Scientist: The target is a predicted SnoaL-like aldol condensation-catalyzing enzyme from Streptomyces, or possibly one domain of it: MSSHQVHFVSEYLETVWNQGQTDLADKYLAADLIQHNPNLPDGREPLVEFIKGFRKQLPDARFEIKRAASSGELVFVHTHFRATATDRGSVVVEIFRLEGGLIVEHWDVRDEIPETTVSGHDVV

The starting design is a 68-residue minibinder: MLRKALRYFLTMLRNQTRRVRHNRRMARAGGPDARRRFPSALLSFRIYLVGSLAYFLKQVRRWRAANQ

Predicted starting complex, target first:
């Protein structure tokens, strides 16, 4: 366990996703990445193609890291995703497994952020 | 290679079509959250569709090159 794992994953999200620097994907992702998102196949290459299309369609989109922790090989990241600056957005939990200094496996879950909550506190 | 890529695309299409249909049904029923979920489902579908199609077409081009 270490804070460097959280920093590595945070750097990945910022560099590749938020900034769209997909040419740097090899620094972070294993070529044979195991994918658990139901809409993506295994592998770095299809994920990079997805990210390229995502950035073209949503040039202002951002993932804001709210909370993160690591446990063994796993890194858990709680994010607020907005498609545009004024979007209420989604809550997304990203889970990564790291091996040999690379992301080798990925899971996620996403839900819409409602207008109101019973407690009055933000979902994120 | 090409069969696998097609299978991935069709699986994504099935999953997203079901999700969009579900959210459209819920939005028509008028639940408080449902009106937000349907446009979000459509956006997600567009994003996955474009990305998956791009990847599939890349595999078609590779297959054609390998079979010349």
């Amino acid at each position: 366990m270490s804070s460097h794992q959280v920093h590595f994953v945070s750097e990945y999200l910022e560099t590749v996703w938020n900034q769209g620097q997909t040419d740097l994907a090899d620094k972070y992702l294993a070529a044979d990445l195991i994918q658990h998102n139901p809409n993506l196949p295994d592998g770095r290459e299809p994920l990079v193609e997805f990210i390229k299309g995502f950035r073209k369609q949503l040039p202002d989109a951002r993932f804001e890291i709210k909370r993160a922790a690591s446990s063994g090989e796993l890194v858990f990241v709680h994010t607020h995703f907005r498609a545009t600056a004024t979007d209420r957005g989604s809550v997304v939990v990203e889970i990564f497994r790291l091996e040999g200094g690379l992301i080798v496996e990925h899971w996620d879950v996403r839900d819409e952020i409602p207008e109101t909550t019973v407690s009055g506190h933000d979902v994120v | 290679m090409l069969r696998k890529a097609l299978r991935y695309f069709l699986t994504m299409l099935r999953n997203q079509t079901r999700r969009v249909r579900h959210n459209r049904r819920m939005a028509r029923a008028g639940g408080p959250d449902a009106r937000r979920r349907f446009p979000s489902a459509l956006l997600s579908f567009r994003i996955y569709l474009v990305g998956s199609l791009a990847y599939f077409l890349k595999q078609v081009r590779r297959w054609r090159a390998a079979n010349q």

What does the site look like?

Colleague: The target offers a hydrophobic patch of Phe50, Phe54 and Leu58, beside a loop running from Asn37 to Pro41. Glu45 and Glu49 lie toward one end, and Arg110, Asp111 and Glu112 toward the other. The binder's second helix spans this surface, with Ile47 and Tyr48 in the middle, while its first helix meets the loop. All structures and binding effects here are computed estimates that only experiments could confirm.

Scientist: What happens with leucine in place of the binder's Arg36?

Colleague: Predicted binding is unchanged. Arg36, on the second helix, sits near the target's Arg88, another positive charge. Leucine removes that pairing but only grazes Arg88 and the target's loop from Ile113 to Glu115, so it seems to offer little in return.

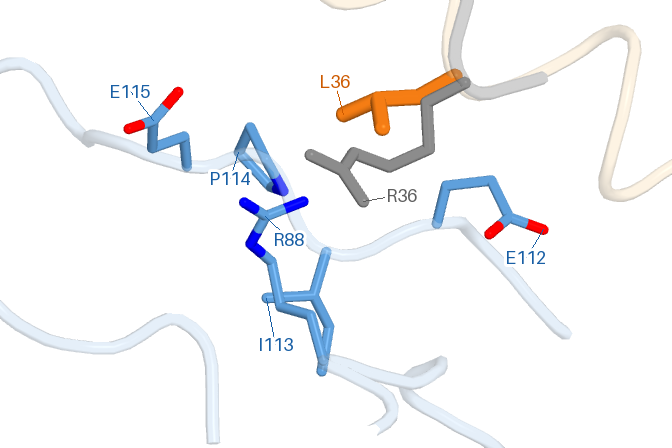
Leucine replaces binder Arg36 near target Arg88 and Glu112 to Glu115, with the old side chain gray, the new one orange and target residues blue. These views use one predicted model apiece and draw its polar contacts as dashes; the text counts only contacts that most of the models share.

Scientist: And isoleucine in place of the binder's Tyr48?

Colleague: That is predicted to weaken binding. Tyrosine hydrogen bonds to the target's Asn37 and rests against Asn39, Leu40 and Phe50. Isoleucine, shorter and without a hydroxyl, keeps only Asn39 and Phe50. The binder's Met12, Asn15 and Gln16 also lose contacts with the loop, suggesting that tyrosine helps seat both helices.

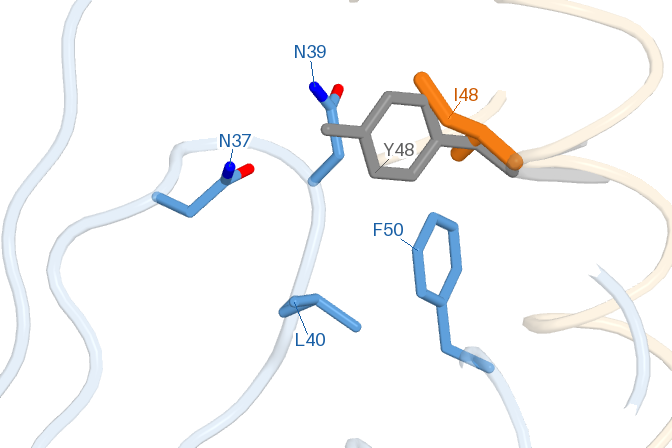
Isoleucine replaces binder Tyr48 beside target Asn37, Asn39, Leu40 and Phe50.

Scientist: Suppose the binder has methionine in place of Arg36, arginine in place of Ile47 and arginine in place of Lys58.

Colleague: Predicted affinity falls sharply, and the binder can no longer be placed reliably, so the new contacts are unknown. Ile47 normally nestles against the target's Phe50, Phe54 and Leu58, and the binder's Lys58 pairs with Glu45 and Glu49. Putting a charge into the hydrophobic patch is a plausible cause, but this variant cannot separate the replacements.

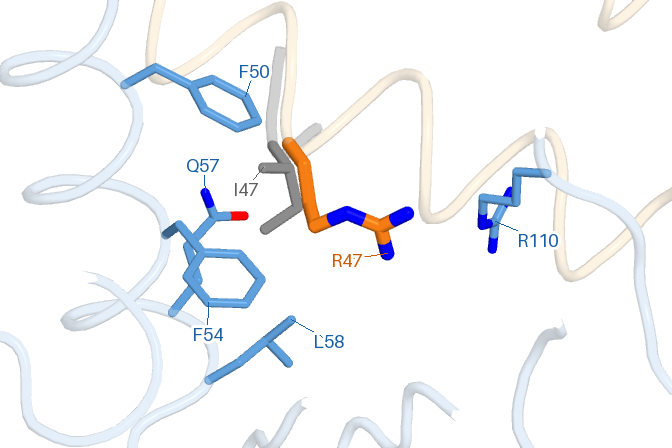
Arginine replaces binder Ile47, shown with target Phe50, Phe54, Gln57, Leu58 and Arg110.

Scientist: What about valine in place of the binder's Arg46?

Colleague: Computed binding goes down. Arginine reaches from the second helix to hydrogen bond with the target's Gln57. Valine hardly reaches that residue and has no polar group, so the lost bond probably matters.

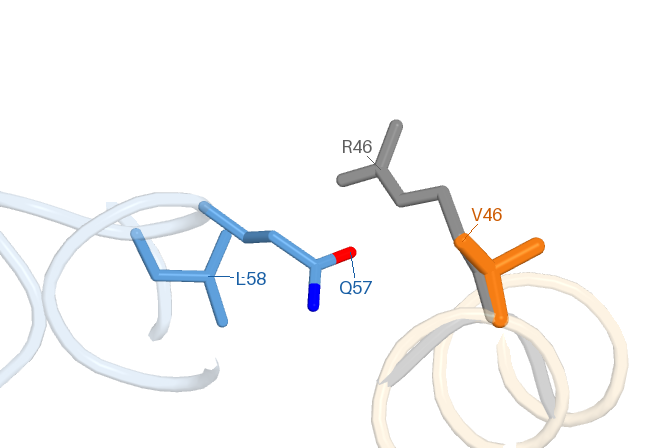
Valine replaces binder Arg46 near target Gln57 and Leu58.

Scientist: How does the binder fare with methionine in place of Ser40, alanine in place of Gly51 and isoleucine in place of Lys58?

Colleague: Predicted affinity holds steady. Methionine still touches the target's Glu112 but gives up serine's hydrogen bonds to it and Arg110. Isoleucine stays against Glu49 without lysine's salt bridges to it and Glu45. Meanwhile, alanine's methyl group meets the target's Phe50, and the binder's Arg36 gains bonds to Asp87, Glu112 and the Gly89 backbone. Gains and losses may cancel.

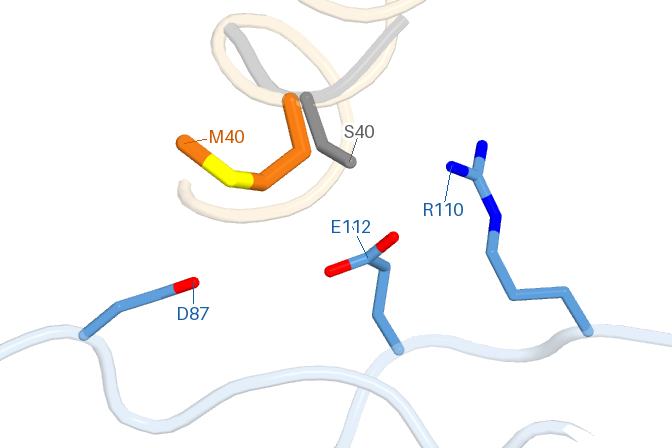
Methionine replaces binder Ser40 near target Asp87, Arg110 and Glu112.

Scientist: What about serine in place of Arg37, leucine in place of Ile47 and arginine in place of Ala66 in the binder?

Colleague: Together they leave predicted binding unchanged. Serine loses Arg37's salt bridge to the target's Asp111 and most of its contact with Glu112. Leucine keeps the hydrophobic patch and adds the target's Gln57, while position 66 makes no lasting contact either way. Elsewhere, binder Tyr8 gains target Leu40, but binder Met12 and Ser44 lose their partners. Opposing effects could be hidden here.

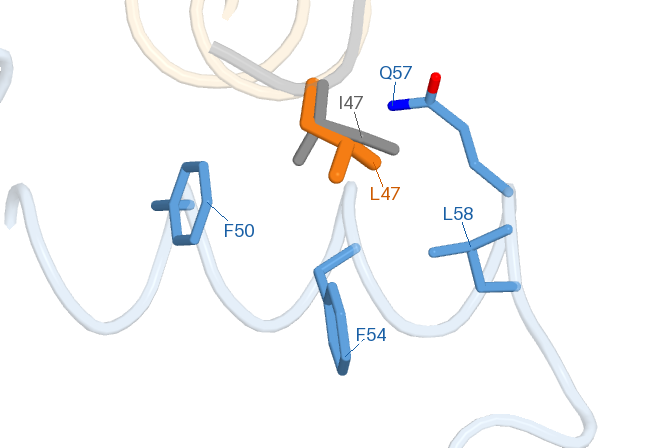
Leucine replaces binder Ile47 among target Phe50, Phe54, Gln57 and Leu58.

Scientist: And methionine in place of the binder's Leu43?

Colleague: Computed binding stays about level. Leucine just brushes the target's Leu58 and Ala83, whereas the longer methionine settles against both, and binder Arg36 gains a salt bridge to Glu112. These added contacts don't explain the flat result.

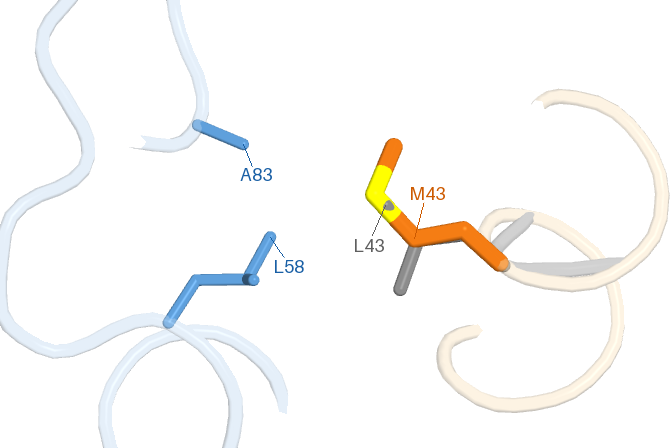
Methionine replaces binder Leu43 beside target Leu58 and Ala83.

Scientist: What if the binder carries glutamine in place of Asn15, valine in place of Ile47 and methionine in place of Tyr48?

Colleague: The combination is expected to hurt binding. Glutamine loses Asn15's hydrogen bond to the backbone of the target's Pro38. The smaller valine no longer reaches the target's Leu58, and methionine gives up tyrosine's bond to Asn37 and contact with Leu40. Each replacement sheds something, so none can be singled out.

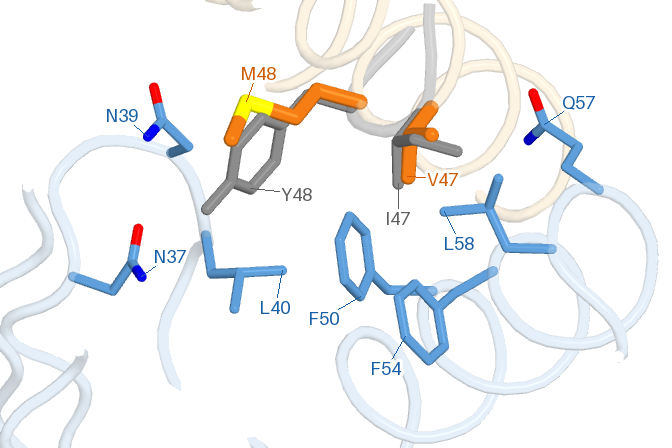
Valine and methionine replace binder Ile47 and Tyr48 near target Asn37, Asn39, Leu40, Phe50, Phe54, Gln57 and Leu58.

Scientist: How about tryptophan in place of the binder's Ile47?

Colleague: Predicted binding is reduced. Tryptophan keeps the target's Phe50, Phe54 and Leu58 and even reaches Phe81, so no lost contact accounts for this. Its large, rigid rings may fit the patch awkwardly.

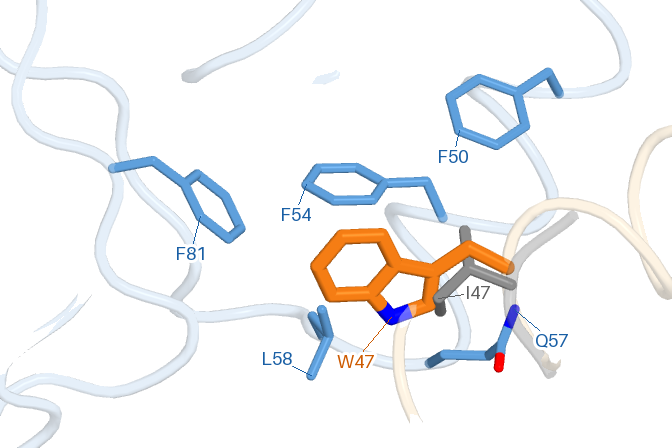
Tryptophan replaces binder Ile47 among target Phe50, Phe54, Gln57, Leu58 and Phe81.

Scientist: And leucine in place of the binder's Ile47, on its own?

Colleague: Predicted affinity rises, and this variant becomes the parent sequence. Leucine holds the same hydrophobic partners and adds the target's Gln57. It has isoleucine's volume but branches farther from the backbone, which may suit both the patch and the helix. The gain comes despite binder Lys58 now lying near the target's similarly charged Lys52. It also suggests that the earlier companion replacements masked leucine's benefit.

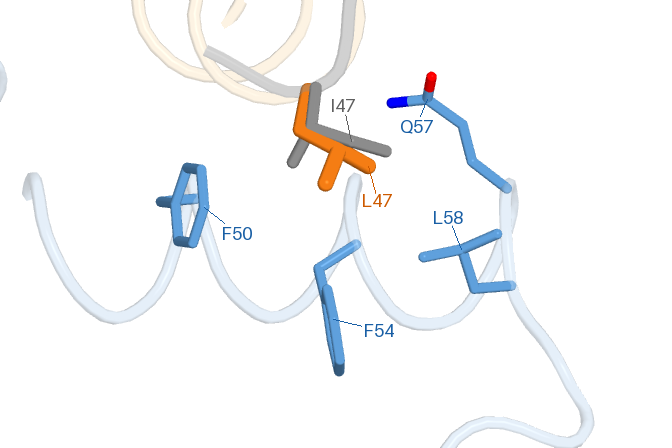
Leucine replaces binder Ile47 against target Phe50, Phe54, Gln57 and Leu58.

Scientist: What does aspartate in place of the binder's Tyr8 do?

Colleague: It is predicted to strengthen binding, and it joins Leu47 in the parent sequence. In the preceding parent, this first-helix tyrosine leans on the target's Leu40 and Pro41, whereas aspartate touches only Pro41. The contacts don't explain the gain, though a negative charge might stabilize this arginine-rich helix.

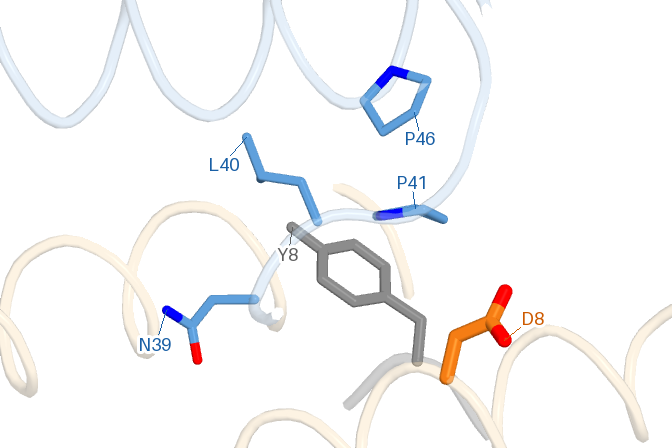
Aspartate replaces binder Tyr8 near target Asn39, Leu40, Pro41 and Pro46.

Scientist: What about tyrosine in place of the binder's Arg36?

Colleague: Predicted binding is essentially unchanged, so the parent sequence keeps arginine. The ring lies against the target's Glu112 and Pro114 and removes the positive charge near Arg88. Binder Arg19 and Arg35 also form salt bridges with Glu112 and Glu115, respectively. As with leucine, relieving the charge pairing appears insufficient.

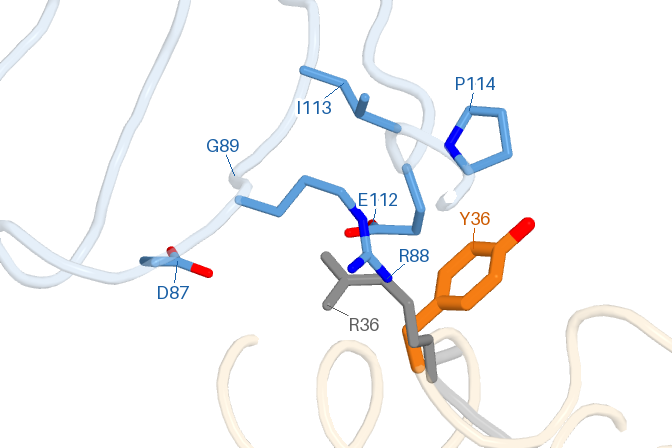
Tyrosine replaces binder Arg36 near target Asp87, Arg88, Gly89, Glu112, Ile113 and Pro114.

Scientist: And tyrosine in place of the binder's Met12?

Colleague: Computed binding drops steeply. Both side chains touch the target's Asn39, but with tyrosine, binder Asn15 loses its bond to the Pro38 backbone, Gln16 loses packing against Asn39, and Arg37 against Glu112. A stiff ring may displace the first helix where flexible methionine adapts.

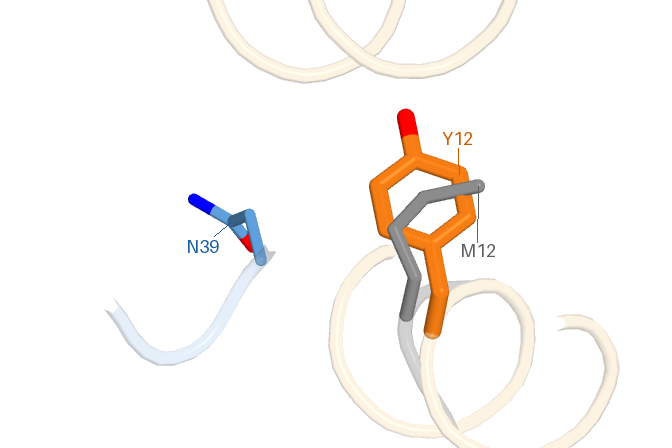
Tyrosine replaces binder Met12 beside target Asn39.

Scientist: How does phenylalanine in place of the binder's Leu47 fare?

Colleague: It is predicted to weaken binding greatly. The ring touches the same target residues as leucine, but binder Leu43 loses the target's Leu58, and binder Ser44 loses its hydrogen bond to Arg110. Taken with tryptophan, this suggests that aromatic rings fit poorly here, despite the aromatic surroundings.

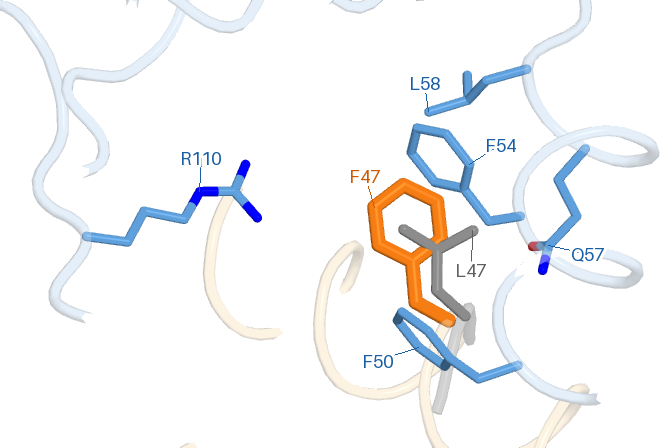
Phenylalanine replaces binder Leu47 near target Phe50, Phe54, Gln57, Leu58 and Arg110.

Scientist: What about asparagine in place of the binder's Ser52?

Colleague: Predicted binding is improved, and the parent sequence takes on Asn52. Serine scarcely reaches the target's Asn39, while the longer amide hydrogen bonds to its backbone. Binder Tyr55 also gains contact with the target's Pro41. Both probably tie the second helix more closely to the loop.

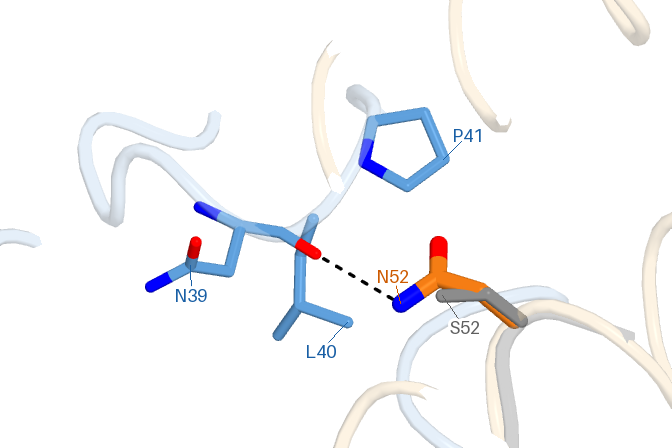
Asparagine replaces binder Ser52 beside target Asn39, Leu40 and Pro41.

Scientist: With Asn52 present, what does tyrosine in place of the binder's Met12 do?

Colleague: Predicted affinity again falls a long way. Tyrosine keeps methionine's contact with the target's Asn39, but binder Asn15 once more loses the Pro38 backbone, and Arg37 its packing against Glu112. A new bond from the backbone of binder Leu47 to Gln57 does not compensate. The repeat supports the idea of a poor local fit.

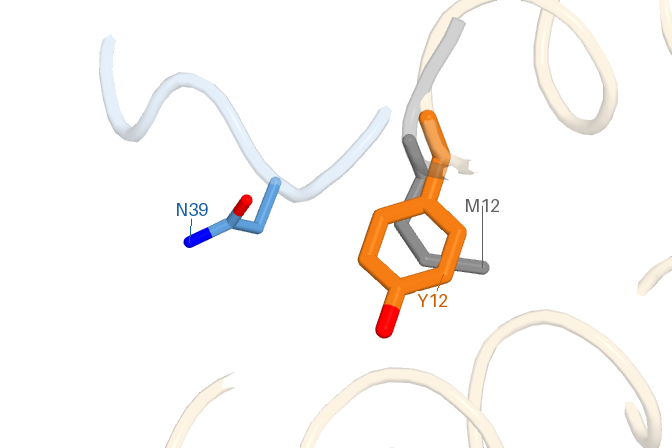
Tyrosine replaces binder Met12 next to target Asn39.

Scientist: And tyrosine in place of Arg36, arginine in place of Pro39 and phenylalanine in place of Leu49 in the binder?

Colleague: Computed binding goes up, and all three are carried forward. In this parent, Arg36 bonds to the target's Ile113 backbone and touches Pro114, but remains near Arg88. Tyrosine instead lies against Arg88 and Glu112, hydrogen bonding to Asp87 and the Gly89 backbone. Binder Asp33 gains a salt bridge to Arg88 and a bond to the Glu115 backbone, and binder Arg19 pairs with Glu112.

Binder positions 39 and 49 make no stable target contact before or after, though removing proline might reshape the helix. Tyrosine alone made no difference in an earlier parent, so the credit belongs to the combination.

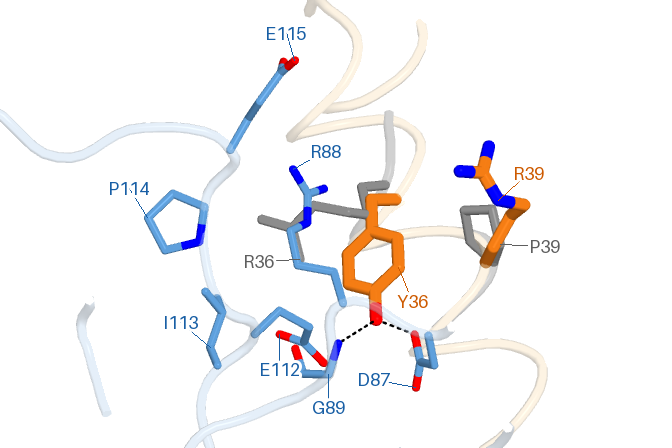
Tyrosine and arginine replace binder Arg36 and Pro39, shown with target Asp87 to Gly89 and Glu112 to Glu115.

Scientist: Which design comes out best overall?

Colleague: That last variant: MLRKALRDFLTMLRNQTRRVRHNRRMARAGGPDARYRFRSALLSFRLYFVGNLAYFLKQVRRWRAANQ

It differs from the start by Asp8, Tyr36, Arg39, Leu47, Phe49 and Asn52. Its predicted binding is far better, and its interface is modelled with confidence.

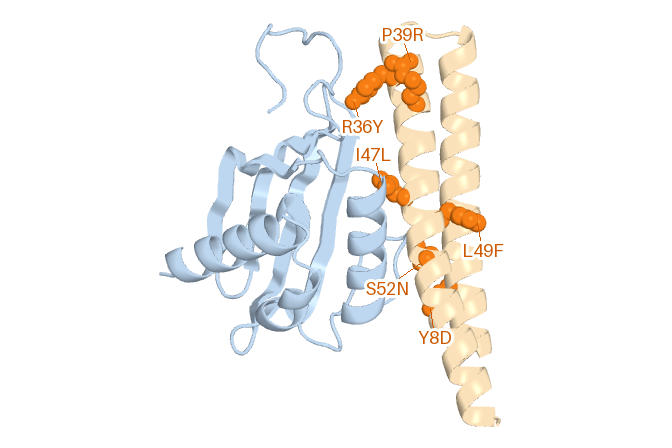
The final complex shows the target in pale blue and the binder in pale orange, with side chains that differ from the start as orange spheres.

Scientist: So what does this target want from a binder?

Colleague: The predictions favor leucine at binder position 47, against the target's Phe50, Phe54 and Leu58, with a long polar side chain such as Arg46 reaching Gln57. For the target's Asn37 to Pro41 loop, they favor the ring and hydroxyl of Tyr48, a backbone hydrogen bond from Asn52, and flexible Met12 beside the polar Asn15 and Gln16. Aspartate is preferred to tyrosine at binder position 8.

At the edges, the best model pairs binder Arg19, Arg37, Lys58 and Arg62 with the target's acidic residues, and Ser40 and Ser44 with Arg110, though none of these is tested alone. Tyr36 is favored in the company of Arg39 and Phe49.

The predictions argue against aromatic rings, and probably charge, at binder position 47, against tyrosine at 12, and against trading the hydrogen bonds at 46 or 48 for purely hydrophobic side chains. Extra contacts alone do not guarantee better predicted binding.